# Fitting a minibinder to arsenate reductase

The target is a bacterial arsenate reductase, an enzyme that converts arsenate to arsenite. The site combines helices and loops and carries several arginines and lysines.

Target sequence: MYELIADKMTILYGIKNCDSVKKARLWLDNHEVTYQFHDFRVDGLSPEQLADFIDKAGWENLLNKRSTSWRQLDDQQKTNLNVSKATSLMLDNLTLIKRPVLETGEQLFIGFNTEKYQTLL

Starting 82-residue minibinder: SYARRLYELLAKYSRKVAEEVIDAVYDFVKNNDDLDADRIDNLLDRIEDLIEEYAPEILEKVPEVELWDMIYKAIKEAFANR

Structure prediction before any mutation:
Amino acid sequence: MYELIADKMTILYGIKNCDSVKKARLWLDNHEVTYQFHDFRVDGLSPEQLADFIDKAGWENLLNKRSTSWRQLDDQQKTNLNVSKATSLMLDNLTLIKRPVLETGEQLFIGFNTEKYQTLL
Amino acid sequence: SYARRLYELLAKYSRKVAEEVIDAVYDFVKNNDDLDADRIDNLLDRIEDLIEEYAPEILEKVPEVELWDMIYKAIKEAFANR
């Protein structure tokens, strides 16, 4: 009991109706991994939470440049990217953050990948 | 066509990935009546997950803008031709 609370809190972030998020939840459920789900559209994301993601994974890995939201940005928004600009973009529109994001202890896994998720077992 | 060009681009690295991506694009077009942004984003997320699993070198070696623009154009082309 005590070891599960201190070191192994697992949180899956994403958008509930996203297929990759549904696959990640099914995988976690099927392997009996205890987790909490954090829905970006319901729960939001604070600047402090995003800063923690960036510290763990880097803004370049988090920024979803394949998204339709990215395609809608003008050229000036897309150039000269740095941590400050990427942070502002992602806070303004959470669909610019790759999903799902799995947080377990100090680790952050971006996207759903069965090989990487197997390390949780 | 963009679908052919996408296939040829991906097949340089993995025929399996090229086939799976093209199949995913056409399955999307068959199962969706419009180009909904959230559903397109779902497809793009799945395609990245698939590439990362089977041929992650594509994400390193193909310019990001070129890759995702071509995928997006292939989706729009397939929808226009249905």
């Amino acid at each position: 009991m005590y070891e599960l609370i201190a070191d192994k809190m697992t949180i899956l972030y994403g958008i509930k109706n996203c297929d990759s998020v549904k696959k990640a939840r099914l995988w976690l459920d099927n392997h009996e991994v205890t987790y909490q789900f954090h829905d970006f559209r319901v729960d939001g994301l604070s600047p402090e939470q995003l800063a923690d993601f960036i510290d763990k994974a880097g803004w370049e890995n988090l920024l979803n440049k394949r998204s339709t939201s990215w395609r809608q940005l003008d050229d000036q928004q897309k150039t000269n990217l740095n941590v400050s600009k990427a942070t502002s973009l992602m806070l303004d529109n959470l669909t610019l953050i790759k999903r799902p994001v799995l947080e377990t202890g100090e680790q952050l896994f971006i996207g759903f990948n069965t090989e990487k998720y197997q390390t949780l077992l | 066509s963009y679908a052919r060009r996408l296939y040829e681009l991906l097949a340089k690295y993995s025929r399996k990935v090229a086939e799976e991506v093209i199949d995913a694009v056409y399955d999307f077009v068959k199962n969706n009546d419009d180009l909904d942004a959230d559903r397109i984003d779902n497809l793009l997320d799945r395609i990245e997950d698939l590439i990362e699993e089977y041929a992650p070198e594509i994400l390193e070696k193909v310019p990001e803008v070129e890759l995702w623009d071509m995928i997006y154009k292939a989706i729009k082309e397939a929808f226009a031709n249905r």

Every structure and binding outcome here comes from computation rather than experiment.

At the start, binder helix 3 meets target residues including D19, R66 and T68, while helix 5 lies against target K65, R66 and R71. All mutations are in the binder. Each variant is made from, and compared with, the best design so far, called the parent, and its mutations carry forward only if it does better.

## Along binder helices 5 and 3

With V to D at position 65, is binding tightened or loosened? Greatly tightened, the prediction says, and this variant becomes the parent. On helix 5, V65 has no stable partner, whereas D65 hydrogen-bonds to target W70, probably by offering the indole an acceptor that valine lacks. The pose also shifts, and the salt bridge to target R99 passes from binder D45 to D41, so the gain may reflect more than one bond.

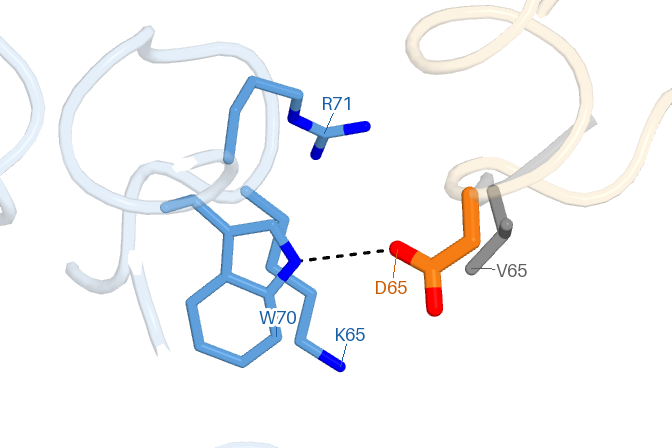
V to D at position 65, with the old side chain gray, the new one orange, and target K65, W70 and R71 blue. Throughout, dashed lines are the polar contacts of just the one model drawn; the text goes by what most predictions agree on, which may be fewer bonds.

What does L to Q at position 44 do to the strength of the complex? It is predicted to weaken it sharply. Both side chains reach from helix 3 to target R66, but with glutamine, binder D41 stops packing against target S67 and T68. A polar amide may be a poorer match than leucine for the arginine's hydrocarbon stem.

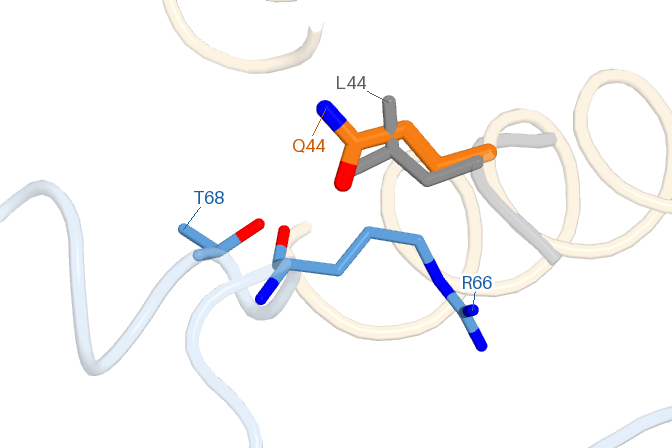
L to Q at position 44, beside target R66 and T68.

Is the variant with N to F at position 42 an improvement on the parent? No, it is a long step backward in predicted binding. N42, on helix 3, hydrogen-bonds to the backbone of target N17 and D19 and to the D19 side chain. With phenylalanine, the binder cannot be reliably placed, plausibly because the bulky ring can make none of those bonds.

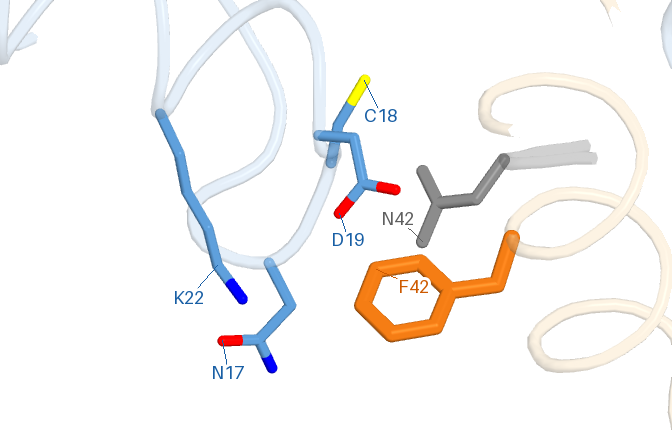
N to F at position 42, with target N17, C18, D19 and K22.

Is it fair to say that D to F at position 45 outperforms the parent? Yes, modelled binding improves, making this the new parent. This helix 3 position trades a salt bridge with target R66 for packing against target D19, S20 and K23, and binder R46 gains a salt bridge to target D19. Together these apparently outweigh the lost charge pair.

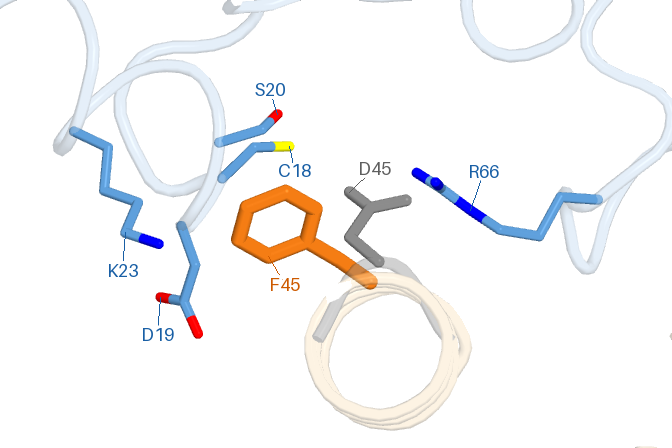
D to F at position 45, among target D19, S20, K23 and R66.

With A to E at position 37 and F to D at position 45, does binding tighten or loosen? It tightens in the model, and both mutations carry forward. On helix 3, A37 rests against target T68, while the longer E37 hydrogen-bonds to target Q72. D45 recovers its bridge to target R66, and binder D38 and N42 gain hydrogen bonds to target N17, although three other salt bridges disappear. Only E37 distinguishes this variant from the earlier parent with D45 and D65, so glutamate appears helpful. Whether restoring D45 helps is unresolved.

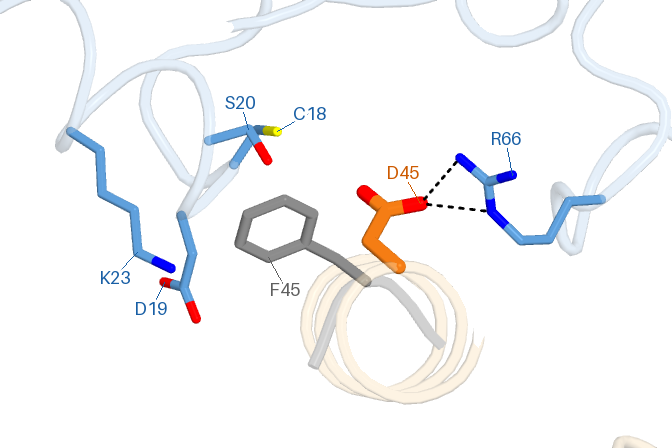
F to D at position 45, with target D19, S20, K23 and R66.

How do D to Y at position 45 and E to Q at position 64 affect the complex? They lower its predicted strength. Y45 exchanges the bridge to target R66 for packing against target D19, S20 and K23, much as phenylalanine does. On helix 5, E64 lies against target K65, which Q64 only grazes. Binder D38 also loses target N17, though three salt bridges return. Removing a negative charge near lysine could be costly, but neither mutation is tested alone.

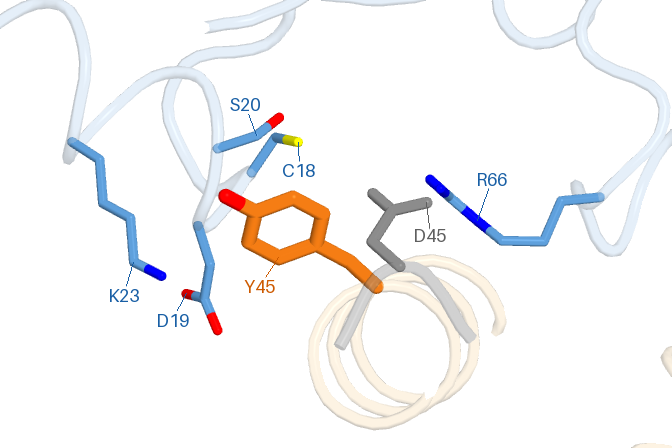
D to Y at position 45, near target D19, S20, K23 and R66.

## Around target R66 and R71, and out to binder helix 2

Is Y to F at position 72 an improvement? No, computed binding takes a step backward. Either ring packs from helix 5 against target T68 and R71. The tyrosine hydroxyl seems to matter, but the contacts do not show why.

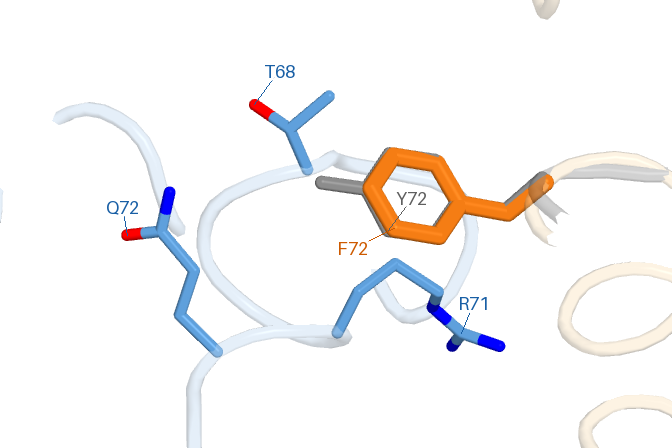
Y to F at position 72, beside target T68, R71 and Q72.

Does the variant with E to L at position 48 and D to E at position 69 outperform the parent? No, it is predicted to underperform badly. L48, on helix 3, keeps the packing against target R66. On helix 5, D69 forms a salt bridge with target R71, but E69 finds no lasting partner, suggesting that reach matters as well as charge. Binder D38 and L44 also lose target N17 and R66, respectively. Either mutation could be responsible.

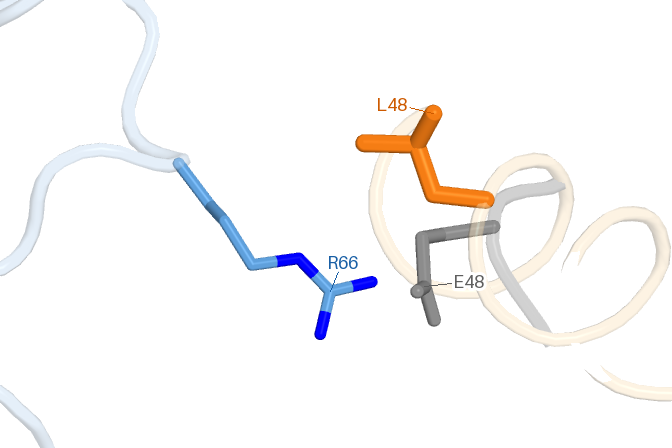
E to L at position 48 beside target R66, with the old binder superimposed on the new pose.

With R to E at position 15, is binding tighter or looser? Seemingly neither, by prediction, so R15 stays. Neither residue at this helix 2 position holds a contact with the target, which probably explains why reversing the charge matters so little.

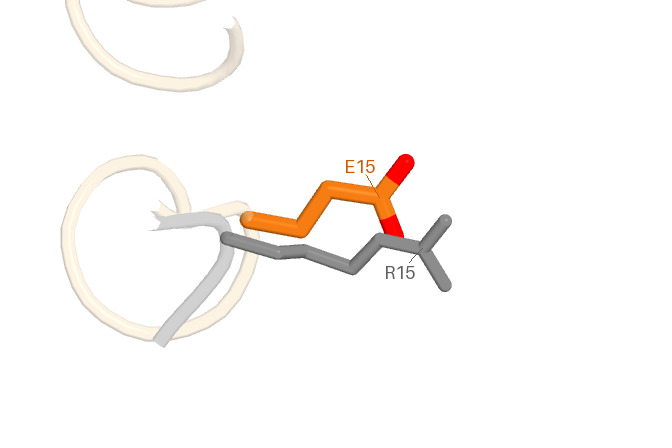
R to E at position 15, with no target residue near enough to draw.

What does Y to W at position 72 do to the complex? It weakens modelled binding greatly. Tryptophan still lies against target T68 and R71, but binder D38 loses target N17 and binder D41 loses its packing against target S67. The larger ring may disturb how helix 3 sits.

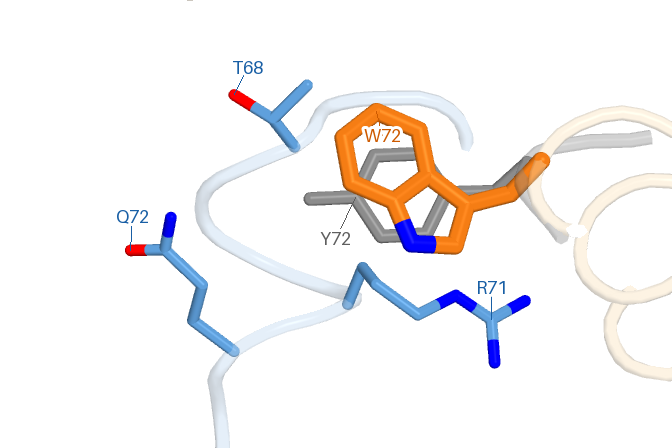
Y to W at position 72, with target T68, R71 and Q72.

## The target's loops and the neighboring helices

Is the variant with N to P at position 42 and L to K at position 44 an improvement? No, it is expected to bind far worse. In the parent, N42 hydrogen-bonds to target N17 and D19, and L44 rests against target R66. The variant yields no trustworthy arrangement. Proline may distort helix 3 and lysine may repel the arginine, but their effects cannot be separated.

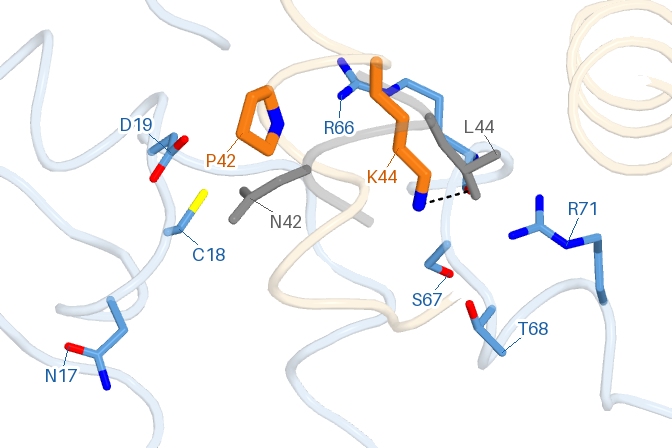
N to P at position 42 and L to K at position 44, with target N17, D19, R66 and T68.

Can L to F at position 44 with D to V at position 65 be said to outperform the parent? No, predicted binding falls far short. F44 keeps leucine's contact with target R66. D65 has a hydrogen bond to target W70 and, in this parent, a salt bridge to target R71, whereas V65 merely brushes the tryptophan. The earlier gain from aspartate makes valine the likelier cause, though this pair does not prove it.

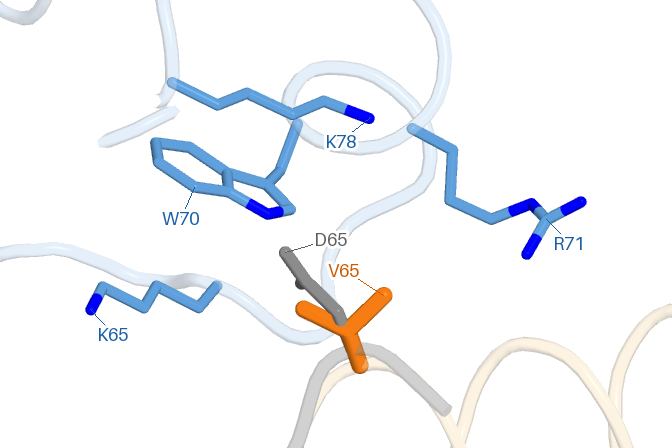
D to V at position 65, among target K65, W70, R71 and K78.

With D to K at position 69 and Y to K at position 72, is binding tightened or loosened? Much loosened, according to the model. The parent's D69 pairs with target R71, and its Y72 packs against target T68 and R71. With two lysines, no dependable binding geometry emerges. Repulsion from the arginine is a reasonable guess, with each mutation's share unknown.

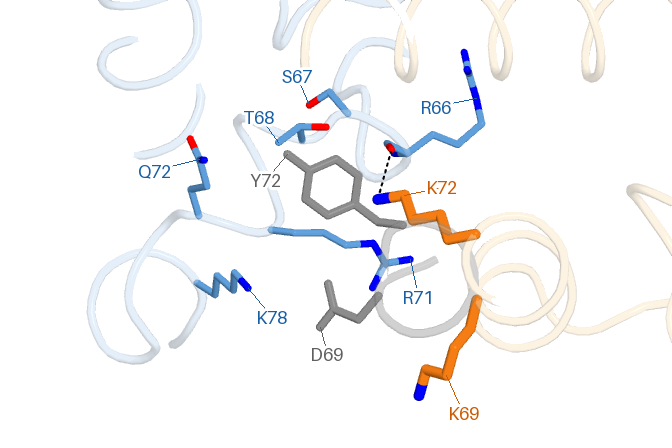
D to K at position 69 and Y to K at position 72, with target R66, T68, R71 and Q72.

What do N to D at position 42 and L to F at position 44 do to the complex? They are predicted to strengthen it, and both enter the parent. F44 extends leucine's packing from target R66 to S67 and T68 as well. D42 keeps a hydrogen bond to the backbone of target D19 but loses asparagine's other hydrogen bonds and brings two negative charges close. Meanwhile, binder R39 bonds to the backbone of target N17, and binder R46 bridges to target D19, perhaps offsetting the repulsion. The credit belongs to the pair.

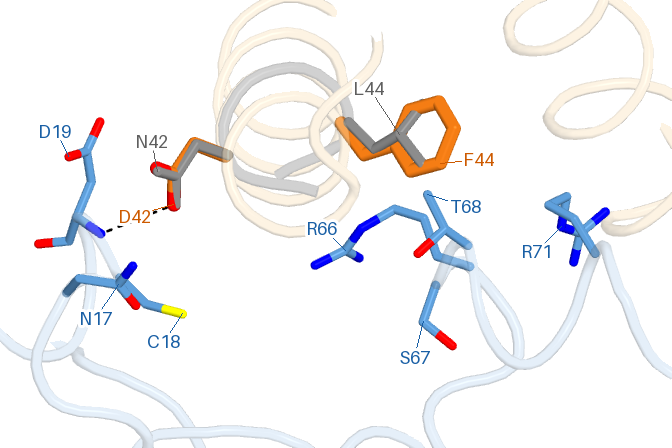
N to D at position 42 and L to F at position 44, with target N17, D19, R66, S67 and T68.

## Facing target T68 through Q72

Is E to H at position 37 an improvement on the parent? No, computed binding is on par, and E37 stays. Both touch target T68, and histidine replaces the hydrogen bond to target Q72 with packing, apparently an even exchange.

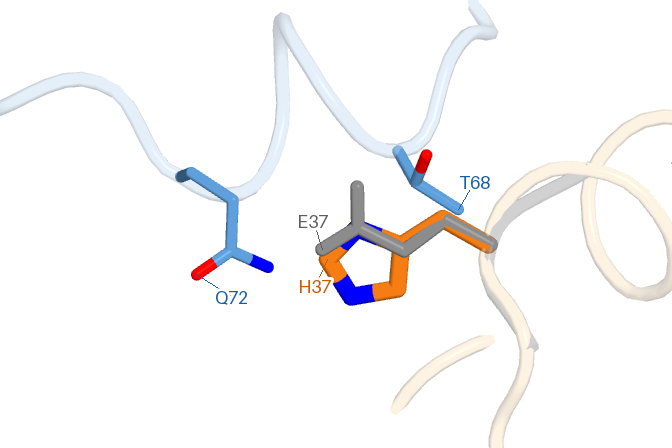
E to H at position 37, beside target T68 and Q72.

Is it accurate to say that D to Y at position 65 outperforms the parent? No, its predicted binding is far weaker. Tyrosine loses aspartate's bonds to target W70 and R71 and settles on no replacement, while binder D41 and F44 lose packing against target T68. As with valine, the likely shortcoming is the absence of a compact, negatively charged group.

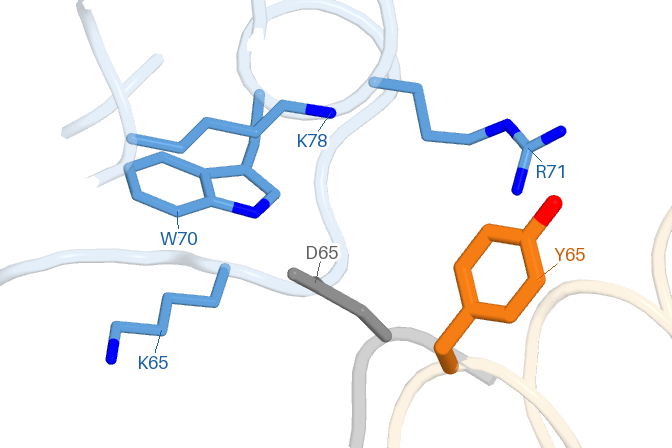
D to Y at position 65, with target K65, W70, R71 and K78.

## The whole interface

The best design is the variant that introduces D42 and F44 together, and its predicted binding is far better than the start's. Its confidently modelled complex carries A to E at position 37, N to D at position 42, L to F at position 44 and V to D at position 65.

Final sequence: SYARRLYELLAKYSRKVAEEVIDAVYDFVKNNDDLDEDRIDDLFDRIEDLIEEYAPEILEKVPEDELWDMIYKAIKEAFANR

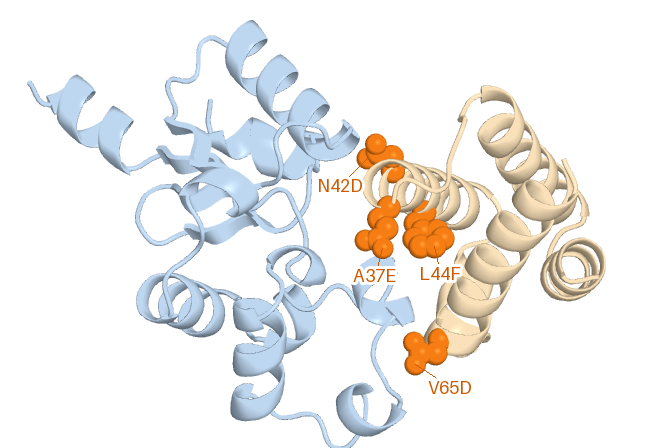
The final complex, with the target pale blue, the binder pale orange, and side chains that differ from the start as orange spheres.

The predictions favor a binder that meets the target's arginines with acidic groups and nonpolar packing. On helix 5, they favor aspartate at position 65 for target W70 and R71, and tyrosine over phenylalanine or tryptophan at position 72. Keeping binder E64 and D69 looks prudent, though both are changed only in pairs.

On helix 3, they favor leucine or phenylalanine at position 44 against target R66, and a small hydrogen-bonding residue at position 42 near target D19, with D42 and F44 the best pairing tried. Position 37 accepts glutamate or histidine reaching target Q72, and position 45 accommodates aspartate or phenylalanine. Binder D38, D41 and W68 also engage target arginines but are never varied.

The predictions argue against glutamine at position 44, phenylalanine at position 42, and valine or tyrosine at position 65. On the weaker evidence of paired mutations, they also discourage proline within helix 3 and lysines facing target R66 or R71.